A nanobody against a bacterial STAS/SEC14 domain-containing protein

The starting design is a nanobody modelled against the helices, strands and loops of a bacterial STAS/SEC14 domain-containing protein.

Target sequence: MLKLLSGFDHDTVAIRASGVVTGEDYDQELLPVIEEKLKDHACIKLWYEFDEAFEGISVGTLWDDAKLGLFHLTDFYRVAFITDSRLVAGMANALAYMIPCPVKVFERSETGQALQWMKESETSETV

Starting nanobody: QVQLQESGGGLVQPGGSLRLSCAASGGDSDSFVMSWVRQAPGEGREWVSSIVWSNGNTFYADSVKGRFTIARDNVKNTLYLLMDSLKSDDTAVYYCAKIELFTGFRMKIHWGQGTQVTVSS

Structure prediction before any mutation:
């Protein structure tokens, strides 16, 4: 399950993963919001939070990425992962080396630091 | 689609060594991470180690640093975990995982069936 979070800057997509995240969660909750943000912003930020109830990502929830031609990793200019799970943090830190923008992993107790880090790049959002 | 098959588990004495293998096939992305994750009886899954397939960068949990080595063979498409100085706390089912990254931050996680490692005197 993915839930949209409120209270973030207008160039930021913020979501919380809980339970099992499915391909339908991505298709119905995340992708439409990203598409809408990219209409108003050249580049956007991502806040991806994992709560205590997060169990994993569903096997077989496959998307053909050729059909997502509106989304490129270069459309993001800052990504924060928020998690207390050592499993998620370990995987996210390794994944960060494949992402072409600044990516950081924070514990949930570090939310203030994460918010400050996200604000360090509040330039060029209207270009 | 993605198939992951672990092997090399078994029973060893404390201080012993083991090599786990994960034969991988299939997949839709050249951008992926391979990982070892373990689960002891009655506990949640614990991340052990990861390798970024394209460049070979490696990452380890603090509990295994200096004792475990993750490695890849690009020709055989096989992931390894070389485990040295094994302790009873390392007793678990060890899973191979493949994490594919796609555009839009869509991720696919594929799991193997697991191989049992038992460290007992």
């Amino acid at each position: 399950m993915l839930k949209l979070l409120s209270g973030f800057d207008h160039d930021t997509v913020a979501i919380r993963a809980s339970g099992v995240v499915t391909g339908e969660d991505y298709d119905q909750e995340l992708l439409p919001v990203i598409e809408e943000k990219l209409k108003d912003h050249a580049c956007i930020k991502l806040w991806y939070e994992f709560d205590e109830a997060f169990e994993g990502i569903s096997v077989g929830t496959l998307w053909d990425d050729a059909k997502l031609g509106l989304f490129h990793l270069t459309d993001f200019y800052r990504v924060a992962f928020i998690t207390d799970s050592r499993l998620v943090a370990g995987m996210a830190n390794a994944l960060a080396y494949m992402i072409p923008c600044p990516v950081k992993v924070f514990e949930r107790s570090e939310t203030g630091q994460a918010l400050q880090w996200m604000k360090e790049s509040e330039t060029s959002e209207t270009v | 689609q993605v198939q992951l098959q672990e092997s090399g588990g078994g029973l060893v004495q404390p201080g012993g060594s083991l090599r786990l293998s994960c034969a991988a096939s299939g997949g839709d992305s050249d951008s992926f991470v391979m990982s070892w994750v373990r689960q002891a009886p009655g506990e949640g899954r614990e991340w052990v180690s990861s390798i970024v397939w394209s460049n070979g960068n490696t990452f380890y949990a603090d509990s295994v640093k200096g004792r475990f080595t993750i490695a890849r063979d690009n020709v055989k498409n096989t992931l390894y975990l070389l485990m040295d100085s094994l302790k009873s706390d390392d007793t678990a089912v060890y899973y191979c995982a493949k994490i594919e990254l796609f555009t839009g931050f869509r991720m696919k996680i594929h799991w193997g069936q697991g191989t049992q490692v038992t460290v007992s005197s």

Residues are numbered sequentially along each chain, without an antibody numbering scheme. The nanobody's third binding loop, CDR3, spreads over a largely hydrophobic surface. CDR1, CDR2 and part of the framework lie along the target's helical stretch from Leu87 to Met98. All structures and binding effects here are computed, and experiments would be needed to confirm them. Each candidate carries one or two mutations in the nanobody and is compared with the working design, the best so far.

What happens with methionine in place of Ile99 in CDR3? The calculation rates it about the same, and the working design stays. Both side chains rest against the target's Met91 and Leu95, suggesting that this nonpolar spot accepts either a branched or an unbranched shape.

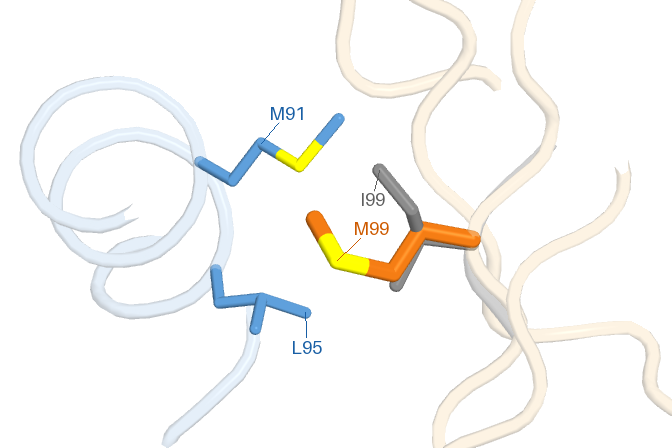
Methionine (orange) in place of Ile99 (gray), with the target's Met91 and Leu95 (blue). These views use one predicted model apiece and draw its polar contacts as dashes; the text counts only contacts that most of the models share.

How does aspartate fare in place of Met107, further along CDR3? It is strongly disfavored by the calculation. Methionine lies against the target's Tyr48, while the candidate has no reliable predicted placement. A short, charged side chain probably pays heavily for leaving water and covers the aromatic ring poorly.

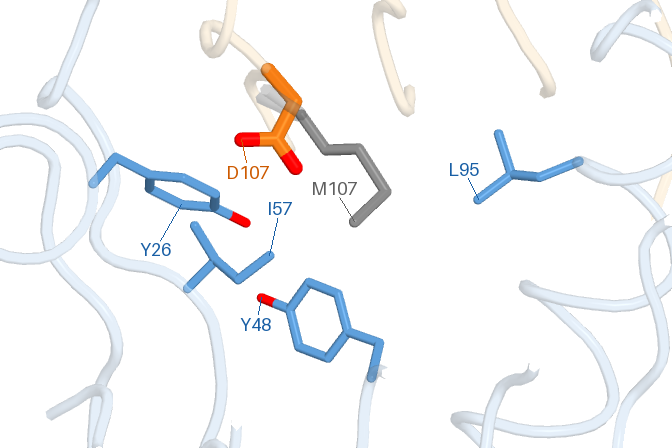
Aspartate in place of Met107, overlaid on the earlier pose, with the target's Tyr26, Tyr48, Ile57 and Leu95.

And lysine in place of Ile109, near the end of that loop? The calculation strongly disfavors this too. Isoleucine contacts Ile57 in a target loop, and with lysine the arrangement of the complex becomes uncertain. A long, positively charged side chain may be ill suited to this spot.

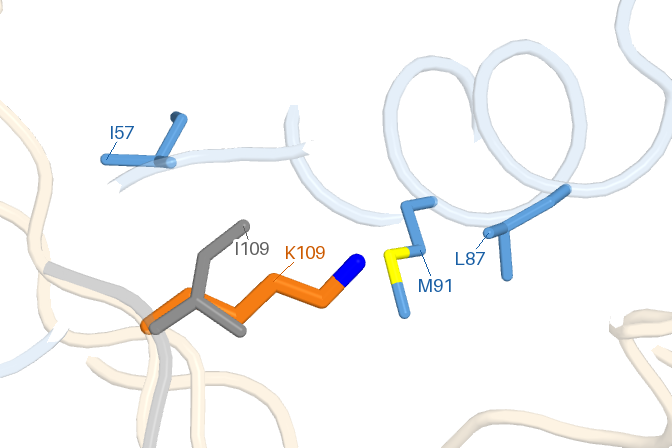
Lysine in place of Ile109, overlaid on the earlier pose, with the target's Ile57, Leu87 and Met91.

What does asparagine do in place of Gly104 in CDR3? It is neither favored nor disfavored, so glycine stays. Glycine only grazes the target, whereas asparagine meets the target's Gly69 and Phe71, and the nanobody's Phe105 also reaches that ring. Perhaps the cost of partly burying an amide offsets the added contact.

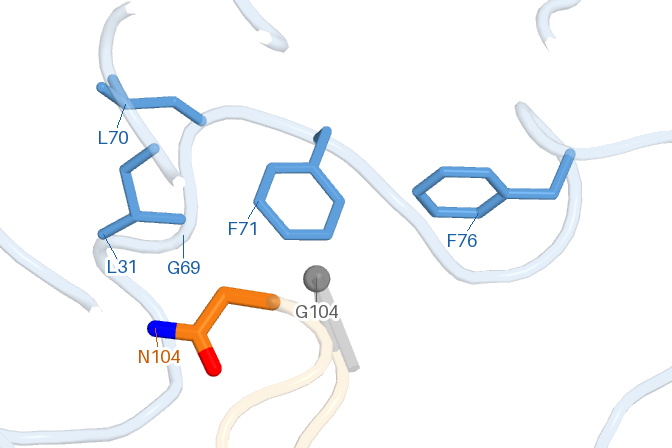
Asparagine in place of Gly104, with target residues including Gly69, Phe71 and Phe76.

What about tryptophan in place of Phe32 in CDR1, together with glycine in place of Ile109? The pair is strongly disfavored. Phe32 only brushes the target's Met98, Ile109 leans on the target's Ile57, and the candidate cannot be placed with confidence. Glycine removes a contacting side chain and may loosen CDR3, but the bulkier tryptophan could also be responsible.

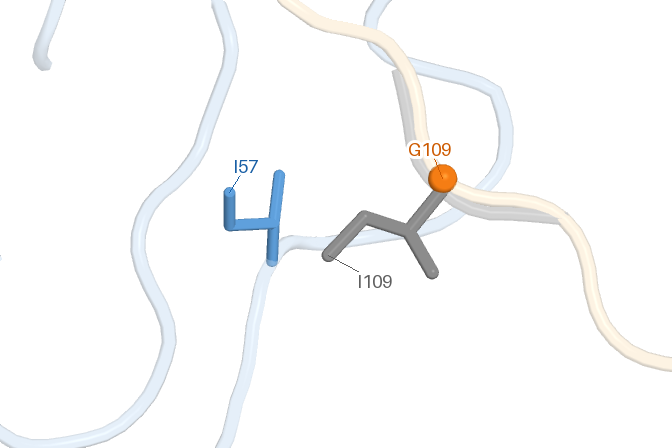
Glycine in place of Ile109, overlaid on the earlier pose, with the target's Ile57.

How does CDR3 take isoleucine in place of Ala97 and tryptophan in place of Phe105? The calculation disfavors the combination. Ala97 hardly reaches the target's Met91, but Phe105 nestles among the target's Leu46, Leu73, Phe76, Val79 and Ile99. The new contacts are uncertain. Tryptophan may overfill that hydrophobic pocket, though isoleucine could equally crowd the base of the loop.

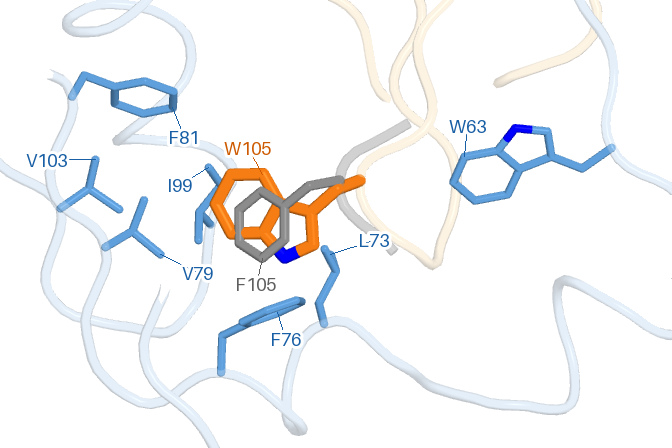
Tryptophan in place of Phe105, with target residues including Leu73, Phe76, Val79 and Ile99.

What follows from arginine in place of Phe102, also in CDR3? This candidate is disfavored. Phenylalanine lies against the target's Asp65, so one might expect arginine to form a salt bridge, yet no dependable model of the complex emerges. A nearby opposite charge apparently does not make up for losing the ring.

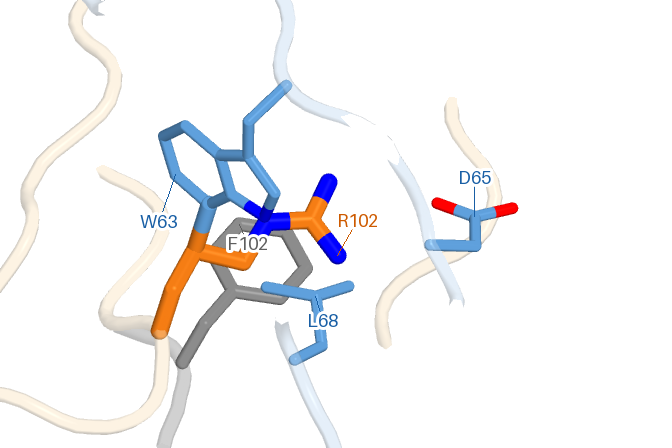
Arginine in place of Phe102, with the target's Trp63, Asp65 and Leu68.

What comes of arginine in place of both Ser31 in CDR1 and Asn57 in CDR2? The calculation favors the pair, and both enter the working design. Serine and asparagine only skim the target's Met98 and Tyr97, respectively. Now Arg31 reaches the target's Leu73 and Arg57 lies against Tyr97, which also trades contact with the nanobody's Phe59 for its Val52. Longer side chains plausibly bridge gaps that the short ones leave open, although neither mutation can be credited alone.

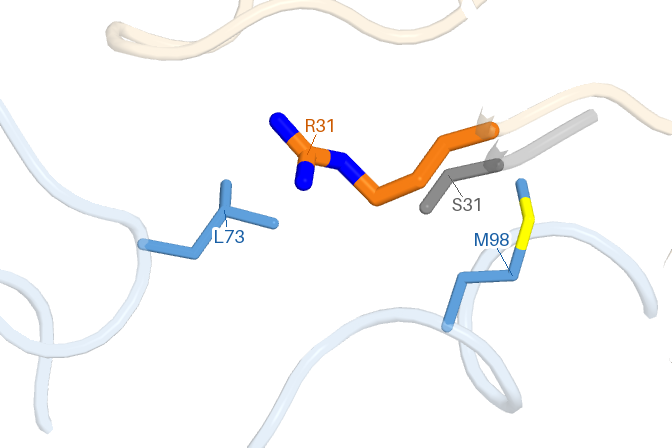
Arginine in place of Ser31, with the target's Leu73 and Met98.

Back in CDR3, how do arginine in place of Thr103 and phenylalanine in place of Arg106 compare? Together they are strongly disfavored. In the working design, Thr103 touches the target's Phe71 and hydrogen-bonds to the backbone of its Leu68. Arg106 lies against the target's Tyr26 and Trp63 and forms a salt bridge with its Asp27. The candidate's placement is unresolved, but phenylalanine cannot keep that charge pairing, which may explain part of the loss.

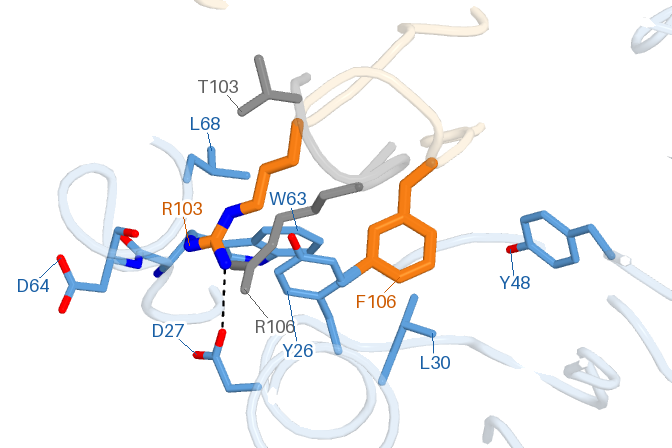
Arginine in place of Thr103 and phenylalanine in place of Arg106, with target residues including Tyr26, Asp27, Trp63 and Leu68.

What if the loop carries phenylalanine in place of Leu101 and tyrosine in place of Phe105? Again the calculation strongly disfavors the candidate. Leu101 ordinarily meets the target's Met98 while Phe105 fills the hydrophobic pocket, and after the change no trustworthy arrangement appears. A buried hydroxyl at 105, extra bulk at 101, or both could be at fault.

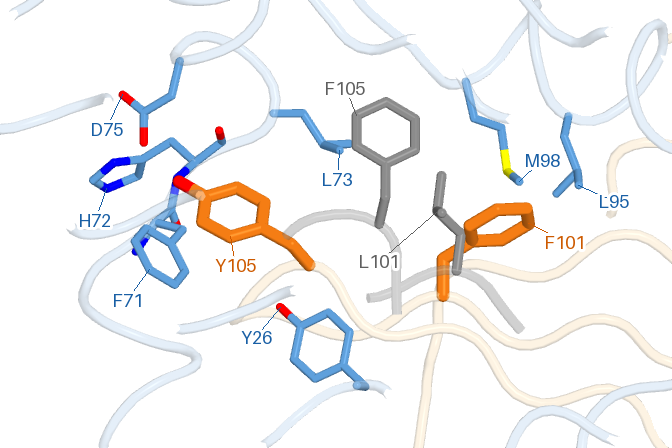
Phenylalanine in place of Leu101 and tyrosine in place of Phe105, overlaid on the earlier pose, with target residues including Phe71, Leu73 and Met98.

Where does glutamate in place of Ile109 stand? It is favored by the calculation and joins the two arginines in the working design. Glutamate preserves the contact with the target's Ile57, adds one with neighboring Gly56 and hydrogen-bonds to the Ile57 backbone. Its carbon stem can still pack while its tip accepts a hydrogen bond, a combination that isoleucine, lysine and glycine cannot offer through a side chain. That may be why the two charges fare so differently here.

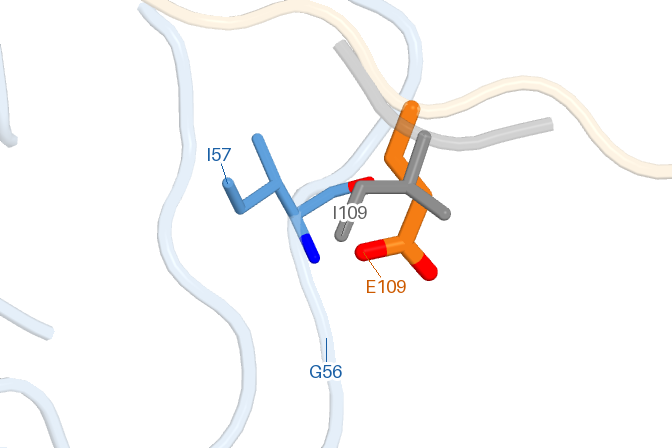
Glutamate in place of Ile109, with the target's Gly56 and Ile57.

How about tryptophan in place of Arg31 in CDR1? The calculation disfavors it, and arginine remains. In the current model arginine spans the target's Leu73 and Met98, while tryptophan retains only Met98. Flexible reach seems to serve this position better than a broad, rigid ring.

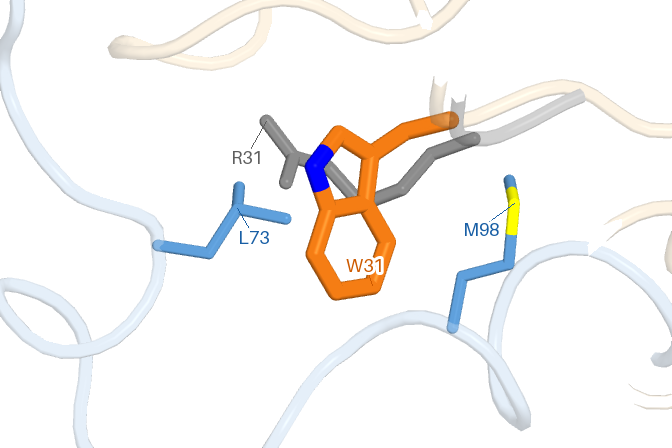
Tryptophan in place of Arg31, with the target's Leu73 and Met98.

What is the effect of tyrosine in place of Ser50 in CDR2? This mutation is strongly disfavored. Serine makes glancing contact with the target's Gly90 and Ala94, and with tyrosine the nanobody's position is in doubt. Those small target residues let the helix approach closely, probably leaving too little room for a ring.

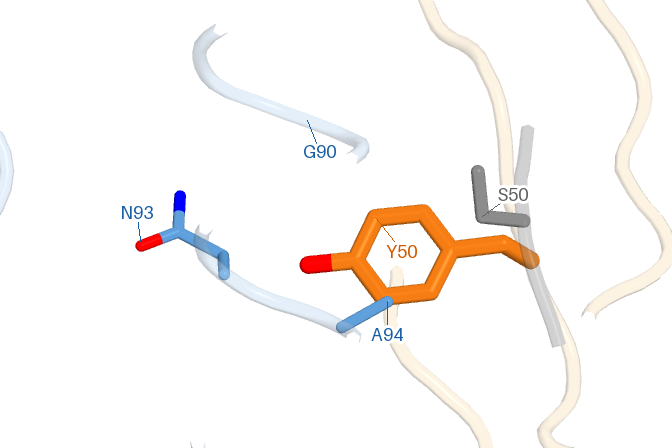
Tyrosine in place of Ser50, with the target's Gly90, Asn93 and Ala94.

What does the calculation make of isoleucine in place of Leu101 in CDR3? It strongly disfavors the candidate. Both isomers touch the target's Leu73 and Met98, but isoleucine exchanges the target's Ile99 for Leu95. Elsewhere, the backbone of the nanobody's Gly104 loses a hydrogen bond to the target's Tyr26, while framework Glu46 gains a salt bridge with the target's Arg86. Branching next to the backbone may shift the loop, although the contacts do not readily explain so large an effect.

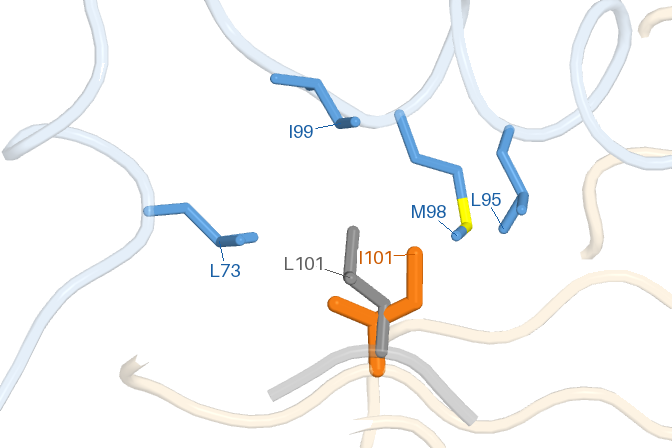
Isoleucine in place of Leu101, with the target's Leu73, Leu95, Met98 and Ile99.

And phenylalanine in place of Lys108 in CDR3? The calculation favors it, so it is carried into the working design. Lysine rests on the target's Trp63, whereas phenylalanine lies along the target's loop at Val59, Gly60 and Thr61. The nanobody's Phe105 also exchanges the target's Leu73 for Phe81. A flat ring may cover this glycine-containing loop more snugly than a flexible, charged chain.

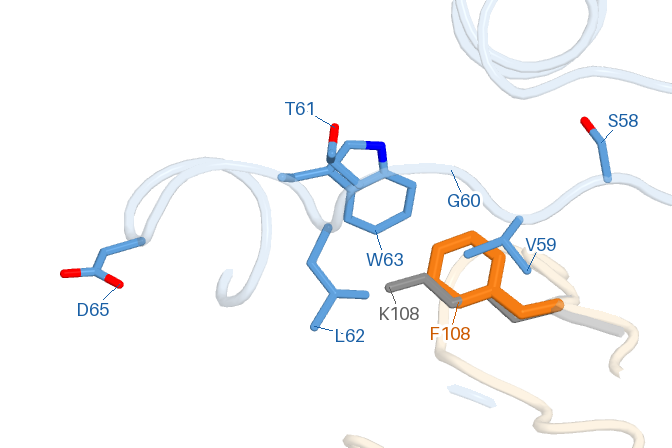
Phenylalanine in place of Lys108, with target residues including Val59, Gly60, Thr61 and Trp63.

What happens with lysine in place of Ile99? It is strongly disfavored by the calculation. Isoleucine sits against the target's Met91 and Leu95, and the lysine candidate yields no convincing placement. Since the similarly unbranched methionine is tolerated, the likely difficulty is burying a charge among nonpolar neighbors.

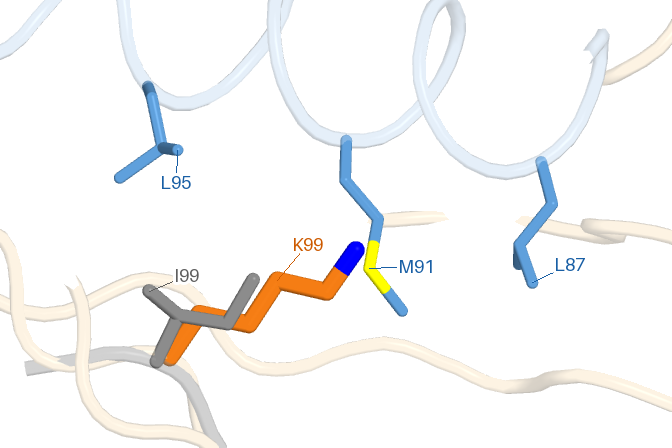
Lysine in place of Ile99, overlaid on the earlier pose, with the target's Leu87, Met91 and Leu95.

The best design of the series has arginine in place of both Ser31 and Asn57, phenylalanine in place of Lys108 and glutamate in place of Ile109. The calculation strongly favors it over the start and predicts its interface with confidence.

Final nanobody: QVQLQESGGGLVQPGGSLRLSCAASGGDSDRFVMSWVRQAPGEGREWVSSIVWSNGRTFYADSVKGRFTIARDNVKNTLYLLMDSLKSDDTAVYYCAKIELFTGFRMFEHWGQGTQVTVSS

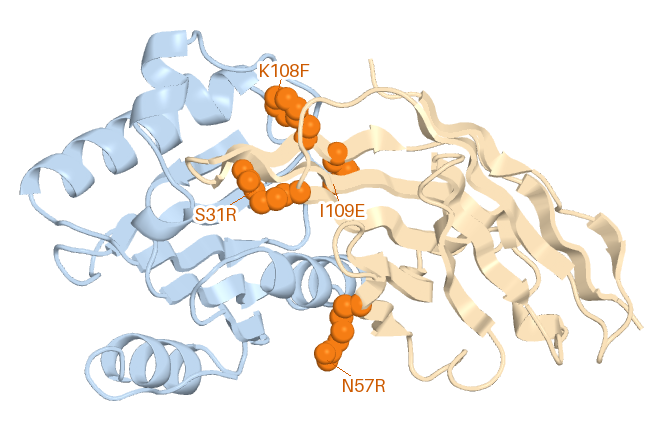
The whole final complex, with the target pale blue, the nanobody pale orange and the side chains that differ from the start as orange spheres.

What, then, does this target want from a binder? The predictions favor a largely hydrophobic CDR3: isoleucine or methionine at 99, leucine at 101, phenylalanine at 102 and in the pocket at 105, and methionine at 107. They also favor phenylalanine at 108 and glutamate at 109 along the target's loop from Gly56 to Thr61. Glutamate's hydrogen bond is absent from the final model, so that explanation stays tentative.

Around this core, the favored design keeps its Arg106 paired with the target's Asp27 and carries arginines at 31 and 57, whose benefit is assessed as a pair. Its Val33, Val37, Trp47, Val52, Phe59 and Trp111 cover the target's helical stretch, though none is varied here.

The predictions argue against lysine at 99 or 109, aspartate at 107, arginine at 102, isoleucine at 101, tryptophan at 31 and tyrosine at 50. Larger rings at 105, glycine at 109 and removal of Arg106 are also suspect, but that evidence comes only from paired mutations.